# Mutations in a minibinder designed against a Micrococcales glutaredoxin family protein

The target was a glutaredoxin family protein from Micrococcales.

Target sequence: MIDVVMYQRPGCHLCDDARGVLTAVVAEARAAGTAVTVREVDIDQDAALRDRYGELVPVIAVEGDPVCQWWADADRLRRAIDRVAGR

Starting binder sequence: ESLFEIYVRILKDFFEEYIERDLGEEGLSDAERLRLLREQARELMELYDEVLDDLEDAEERAYIKAMHRAMMDFLQGIWDDVRRRLRRRRRR

Backbone model:
Amino acid sequence: MIDVVMYQRPGCHLCDDARGVLTAVVAEARAAGTAVTVREVDIDQDAALRDRYGELVPVIAVEGDPVCQWWADADRLRRAIDRVAGR
Amino acid sequence: ESLFEIYVRILKDFFEEYIERDLGEEGLSDAERLRLLREQARELMELYDEVLDDLEDAEERAYIKAMHRAMMDFLQGIWDDVRRRLRRRRRR
């Protein structure tokens, strides 16, 4: 089970755009048989998360490794998921 | 002067000032430069969200989104370059 996390904040238009890209990439991975979980984390709920990610959101991490910031890149996400899955 | 025209001018002025300052800065460490980039990105994001919350016209919104994307791509390029240098130094 591959863990994918999007760090975001409410009212963030870039985060809304990135969510669309992430959803599509994860759907592709699941259709190919990859077990993926997706979580969203509201960084404004935690001062440490605000400090770490506040200027970088949206940040998408695959197995704890940030692969995108500010803008979601479908190819980069796909490659990161494939690498963890051993593809 | 419309709200759209005001925001376009603010974004242009912000970006021009940043480019002028960044190109002229010496003496900043790579870590200090990343800190500056984070602050600039935060300010751009806050302005972008405010503009898109207030602006209703689809064509004007699309223009603002395109401007903002170009600015963020520029910042991302600088960010990636600085991060690459920092990773190489830590490997020594």

All structures and effects described here were predicted, and none was measured.

## Arg38→Leu/Met45→Gln/Trp79→Ser

Per the model, Arg38→Leu/Met45→Gln/Trp79→Ser probably lowered affinity relative to the starting design. In the binder's second helix, Arg38 had formed a salt bridge with target Glu55, and Met45 had rested against target Leu14 and Val57. Trp79, in the third helix, had covered target Leu56, Gln69 and Trp70. The mutant lost both a charge and nonpolar surface and could not be placed reliably on the target, but the individual effects were inseparable.

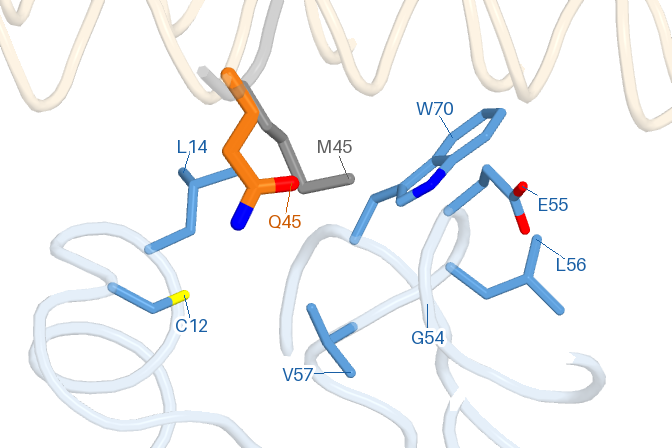
Met45→Gln laid onto the earlier pose near target Leu14 and Val57, with the old side chain gray, the new one orange and target residues blue. Only one of the repeated predictions is pictured each time, with dashes for its possible hydrogen bonds; some don't hold up in repeat predictions, and the text doesn't count them.

## Asp53→Lys

The model indicated impaired binding for Asp53→Lys. Binder Asp53, in the second helix, had been hydrogen-bonded to target His13, and with lysine the binding arrangement became uncertain. A carboxylate can accept a hydrogen bond from histidine, whereas a charged lysine cannot, which may explain the loss.

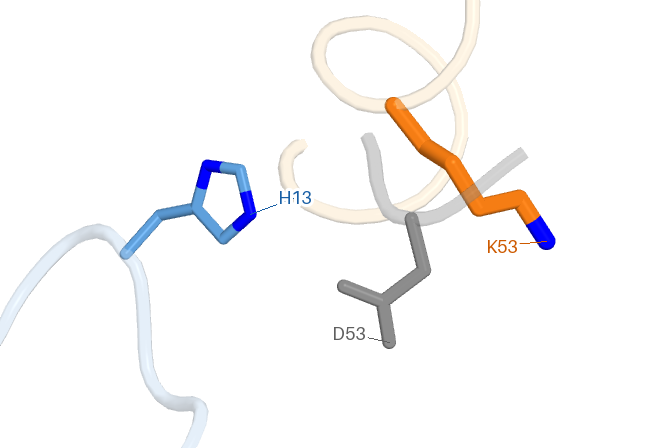
Asp53→Lys beside target His13.

## Met45→Arg

With Met45→Arg, predicted binding improved over the starting design. Arginine kept methionine's contacts with target Leu14 and Val57, presumably through its long aliphatic stem, although its charge lay near the similarly charged target Arg9. Elsewhere, binder Met72 gained contact with target Trp71, and binder Gln76 with target Gln69. These additions may have outweighed any repulsion. The mutation was carried forward.

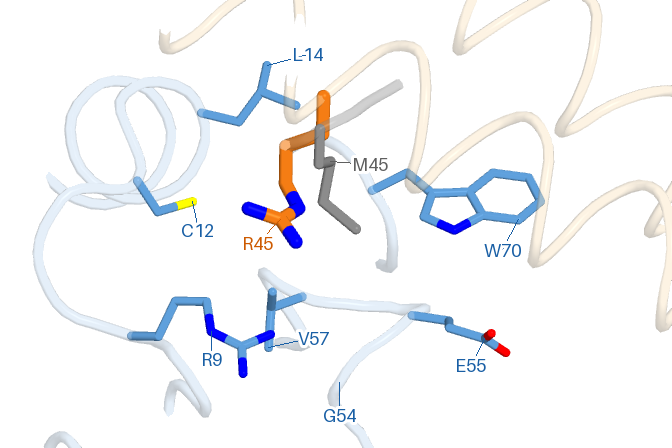
Met45→Arg among target Arg9, Leu14 and Val57.

## Leu52→His

Leu52→His probably reduced affinity, according to the model, compared with the best design so far. Leucine, in the binder's second helix, had lain against target His13, whereas histidine made no lasting contact. Binder Tyr48 also lost touch with His13, and Asp73 of the binder came near the like-charged Asp73 of the target. Although binder Arg45 gained a hydrogen bond to the target Val57 backbone, a polar ring seemed a poor replacement for nonpolar packing.

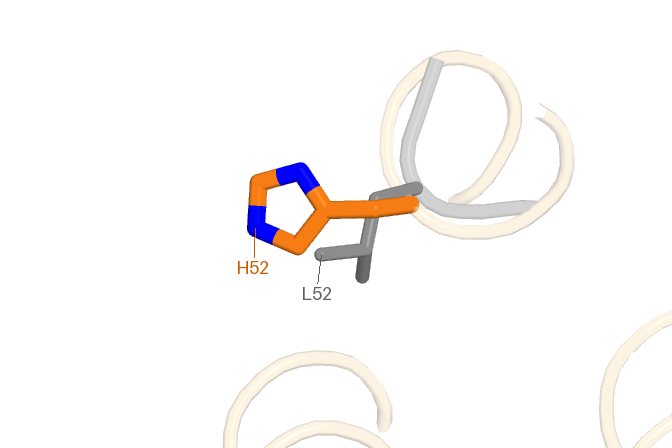
Leu52→His, with the old binder laid onto the new pose and no target residue close enough to be drawn.

## Arg38→His/Asp53→Gln/Gln76→Ile

Model output for Arg38→His/Asp53→Gln/Gln76→Ile pointed to severely impaired binding. The original residues had supplied the salt bridge to target Glu55, the hydrogen bond to target His13 and packing against target Gln69, respectively. No dependable pose emerged for the mutant, and the loss could not be assigned to any one mutation.

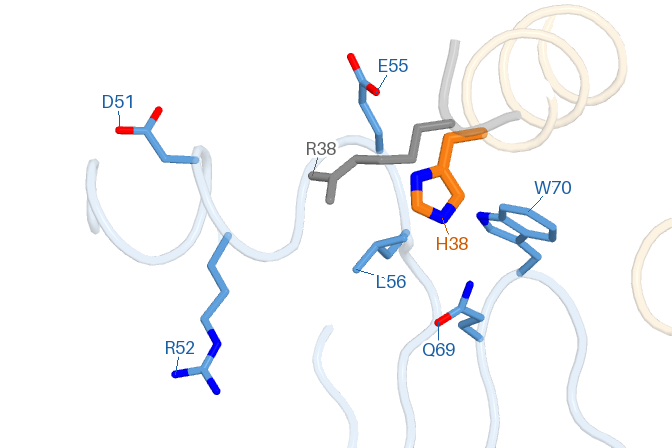
Arg38→His near target Glu55 and Leu56.

## Arg38→Glu

With Arg38→Glu, computed binding deteriorated versus the best design so far. Glutamate touched target Leu56 but lost both the packing and the salt bridge with target Glu55. Because this charge reversal was made alone, it suggested that the acidic target residue favored a positive partner.

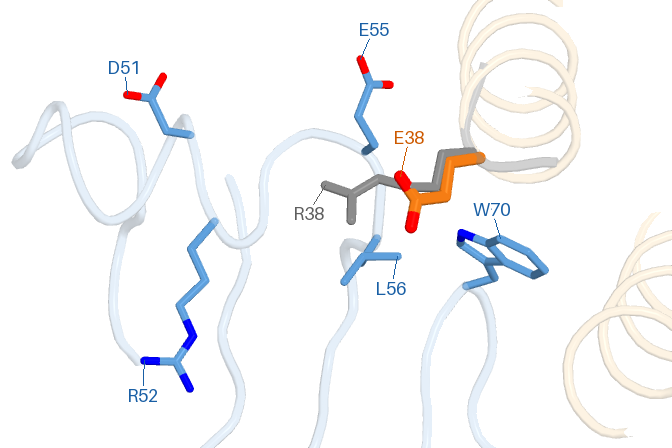
Arg38→Glu near target Glu55 and Leu56.

## Met72→Phe

Per the model, Met72→Phe probably boosted affinity. Methionine, in the binder's third helix, had contacted target Trp70 and Trp71, and phenylalanine reached target Leu14 as well. A broad, rigid ring plausibly filled this hydrophobic patch better. Binder Tyr48 also gained contact with Trp71 and binder Arg69 formed a salt bridge with target Asp73, while some packing, including that of binder His68 on Leu14, disappeared. Phe72 was retained alongside Arg45.

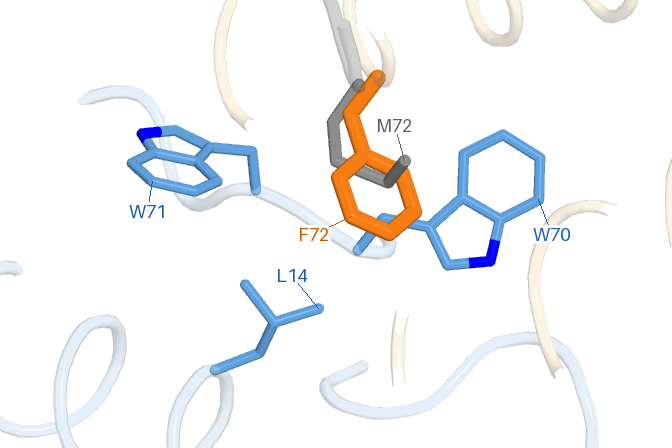
Met72→Phe against target Leu14, Trp70 and Trp71.

## Leu52→Val

The model indicated essentially unaltered binding for Leu52→Val. Valine still touched target His13, as histidine at this position had not, so a smaller nonpolar side chain appeared sufficient. The salt bridge between binder Arg69 and target Asp73 vanished without evident cost. Leu52 was kept.

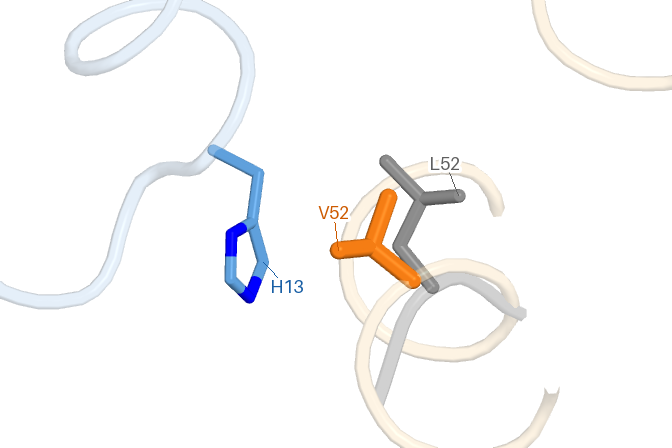
Leu52→Val beside target His13.

## Arg38→Pro/Asp49→Glu/Asp53→Thr

With Arg38→Pro/Asp49→Glu/Asp53→Thr, predicted binding deteriorated sharply. Proline kept the packing on target Glu55 and Leu56 but not the salt bridge, which passed to binder Arg42. Glu49, in the second helix, preserved aspartate's hydrogen bond to the target His13 backbone and added one to its side chain, whereas Thr53 lost its bond and only grazed His13. Binder Arg45 and Tyr48 also lost packing. Proline may have strained the helix, but its effect was not isolated.

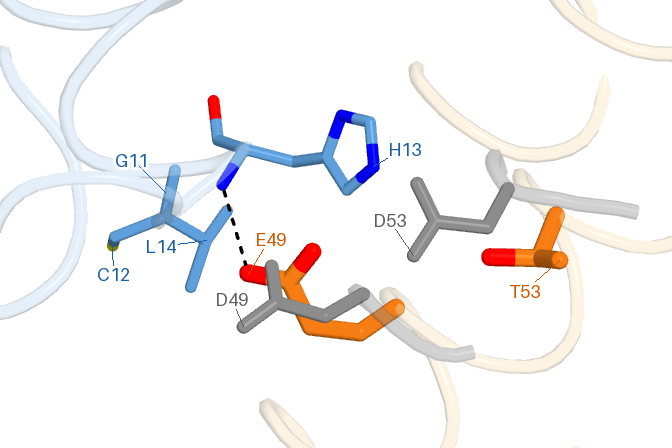
Asp49→Glu and Asp53→Thr near target Cys12, His13 and Leu14.

## Phe72→Gly

According to the model, Phe72→Gly probably lowered affinity greatly. Glycine removed the ring that had contacted target Leu14, Trp70 and Trp71, and the complex could no longer be modelled with confidence. It also tends to destabilize helices. The order of preference, phenylalanine over methionine and both apparently over glycine, suggested that this site needed hydrophobic bulk.

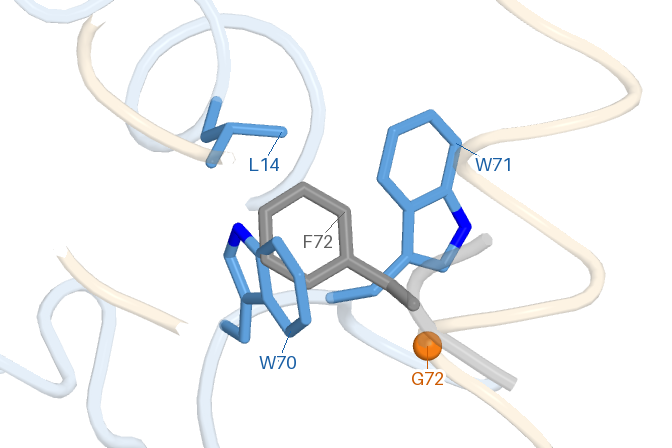
Phe72→Gly near target Leu14, Trp70 and Trp71.

## Leu75→Met

Model output for Leu75→Met showed improved binding. Leucine, in the binder's third helix, had packed against target Trp70, whereas the more flexible methionine merely brushed it. The contacts therefore did not explain the gain. Met75 was carried forward.

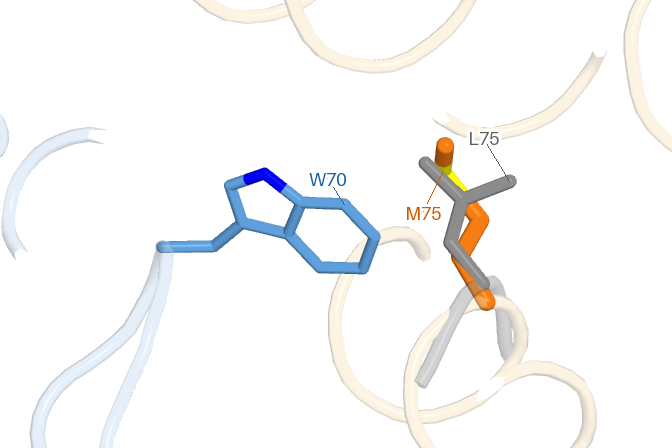
Leu75→Met beside target Trp70.

## Ala41→Gly

With Ala41→Gly, predicted binding held steady versus the best design so far. Alanine, in the binder's second helix, had sat against target Trp70, while glycine made only glancing contact with that residue and target Glu55. Binder Met75 now packed on Trp70, perhaps in compensation, and binder Gln76 shifted from Trp70 to target Arg76. The methyl group seemed dispensable, but Ala41 remained.

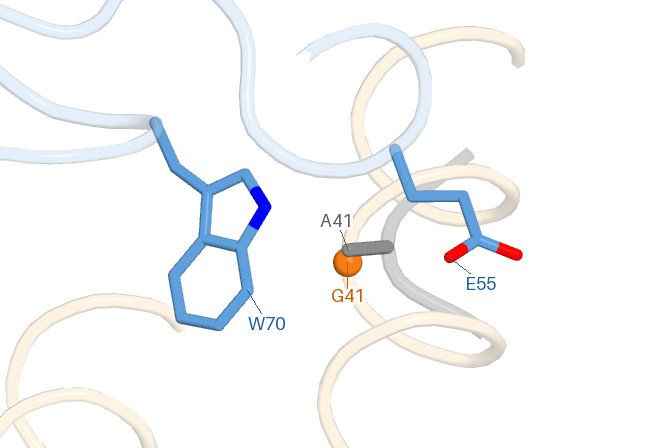
Ala41→Gly near target Glu55 and Trp70.

## Asp49→Ser/Arg69→Leu/Gln76→Lys

Per the model, Asp49→Ser/Arg69→Leu/Gln76→Lys probably caused a large drop in affinity. Ser49 lost the hydrogen bond to the target His13 backbone, and binder Asp53 lost its bond to His13 too. In the third helix, Leu69 preserved contact with target Trp71, while Lys76 kept target Gln69 but lost Trp70. New hydrogen bonds from binder Arg45 and Trp79 evidently did not compensate. The weakened hold on His13 was a plausible, though unproven, cause.

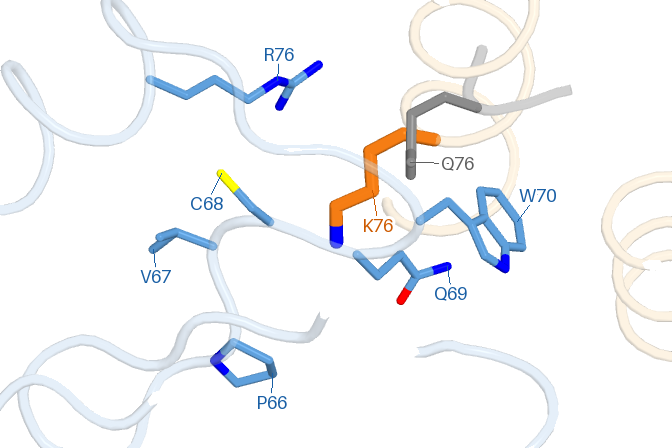
Gln76→Lys near target Gln69, Trp70 and Arg76.

## Ala41→Leu

The model indicated strongly impaired binding for Ala41→Leu. Leucine still contacted target Trp70, but binder Arg38 lost contact with target Leu56, and binder Tyr48 with target Trp71. Since glycine had been tolerated, the larger side chain probably crowded a tight space and pushed its neighbors off the target.

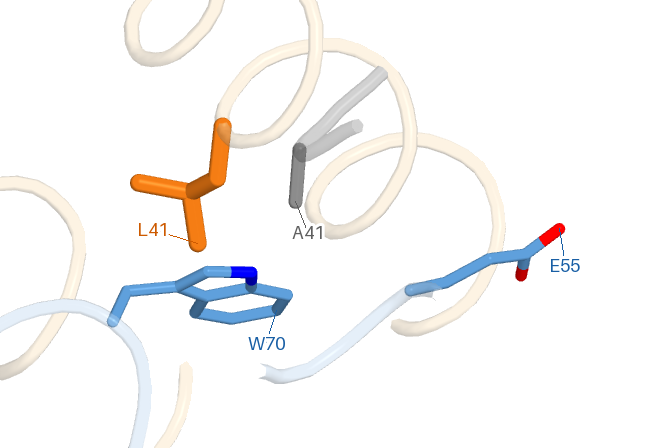
Ala41→Leu near target Glu55 and Trp70.

## Leu52→Met

With Leu52→Met, computed binding stayed about level. Methionine lay against target His13 just as leucine and valine had, consistent with a preference for nonpolar character over any particular shape. The mutation was not adopted.

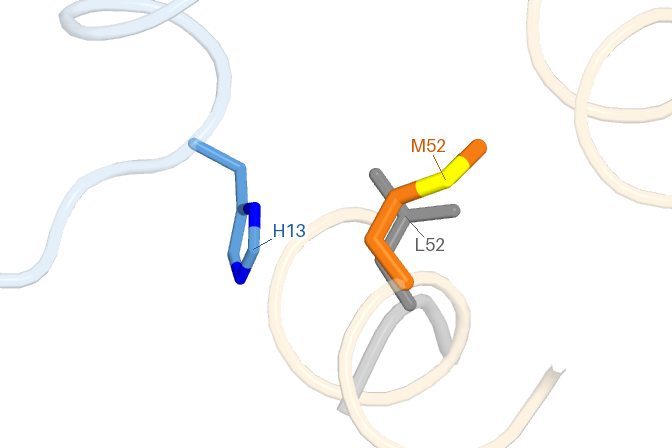
Leu52→Met beside target His13.

## Ile10→Arg/Tyr63→Phe/His68→Val

According to the model, Ile10→Arg/Tyr63→Phe/His68→Val probably raised affinity. Position 10, in the binder's first helix, and position 63, in its third, had no persistent target contact before or after. Val68, like the histidine it replaced, only skimmed target Trp71. The contacts offered no explanation, and no single mutation could be credited. All three were carried forward.

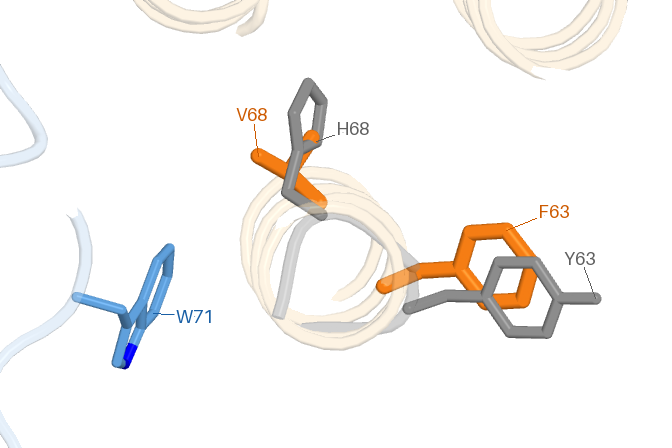
His68→Val and Tyr63→Phe, shown with target Trp71.

## Asp49→Ser

Model output for Asp49→Ser alone showed impaired binding. Serine still touched target His13 but lost the hydrogen bond to its backbone, and a new contact between binder Arg45 and target Cys12 did not make up for it. Aspartate and glutamate had both formed that bond, so serine probably lacked the reach or charge required. The same mutation may thus have contributed to the decline of the earlier triple mutant containing it.

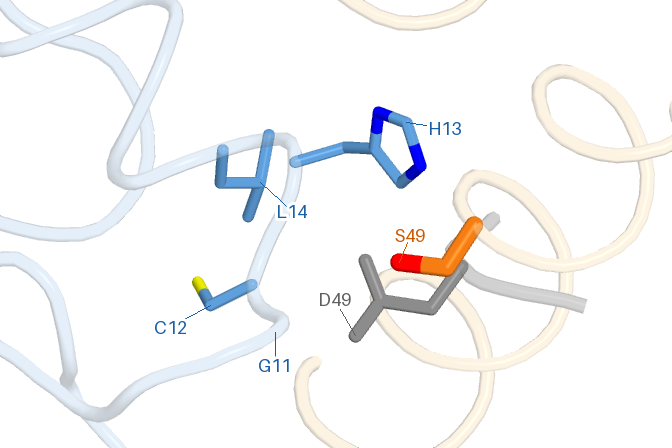
Asp49→Ser near target Cys12, His13 and Leu14.

## Arg33→Lys

With Arg33→Lys, predicted binding was about the same as for the best design so far. Neither residue, in the binder's second helix, engaged the target consistently, and the exchange conserved the positive charge. Arg33 was kept.

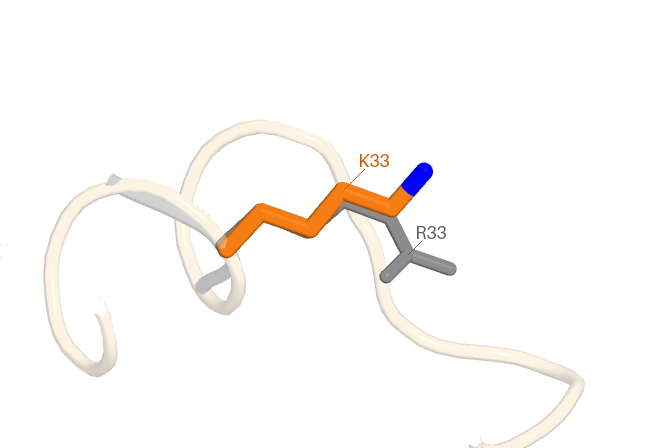
Arg33→Lys, with no target residue close enough to be drawn.

## Leu52→Met in the updated design

Per the model, Leu52→Met probably did not alter affinity in the design now carrying Arg10, Phe63 and Val68. Methionine again reproduced leucine's contact with target His13, and Leu52 stayed in place.

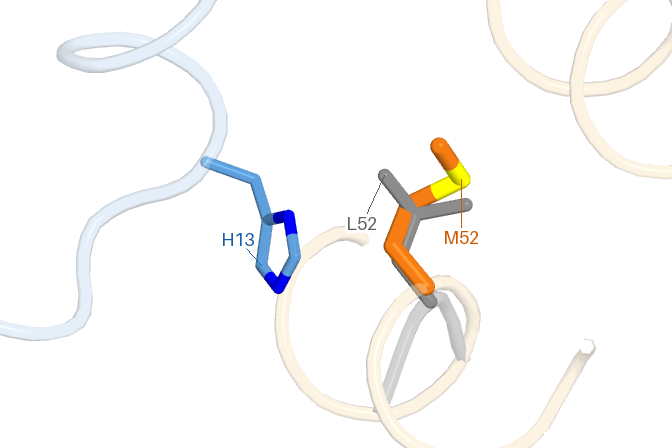
Leu52→Met near target His13.

## Final design and preferences of the target

The best design overall carried Ile10→Arg/Met45→Arg/Tyr63→Phe/His68→Val/Met72→Phe/Leu75→Met. It was predicted to bind far better than the starting design, with a confidently modelled interface.

Final binder sequence: ESLFEIYVRRLKDFFEEYIERDLGEEGLSDAERLRLLREQARELRELYDEVLDDLEDAEERAFIKAMVRAMFDFMQGIWDDVRRRLRRRRRR

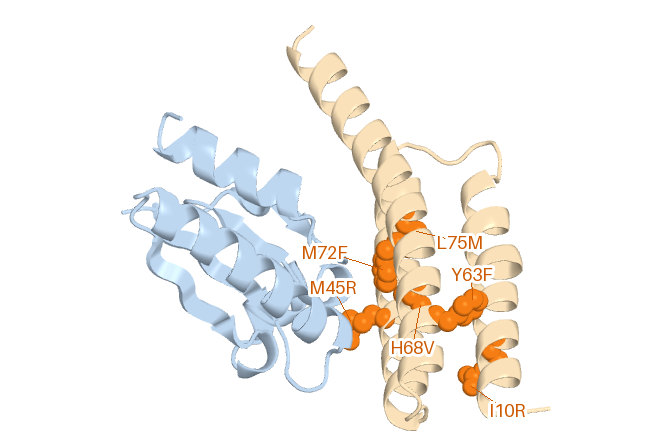
The whole final complex, with the target pale blue, the binder pale orange and side chains that differ from the start as orange spheres.

The predictions favored a binder whose second and third helices covered the hydrophobic surface around target Leu14, Trp70 and Trp71. This called for a large aromatic residue at binder position 72 and a small one, alanine or glycine, at 41. At 45, arginine was preferred to methionine for the site against target Leu14 and Val57, despite nearby target Arg9. Binder Trp79 and Gln76 covered target Gln69 and Trp70, and binder Arg69 touched target Trp71, although none was mutated alone. Binder Tyr48 and Lys65, never varied, formed a hydrogen bond and a salt bridge, respectively, with target Asp17.

Around this surface, the predictions favored a positive residue at binder position 38 for target Glu55. Target His13 was best served by aspartates at binder positions 49 and 53, with nonpolar leucine, valine or methionine at 52. They argued against reversing the charge at 38 or 53, shortening 49 to serine, placing histidine at 52, adding bulk at 41 and removing it at 72.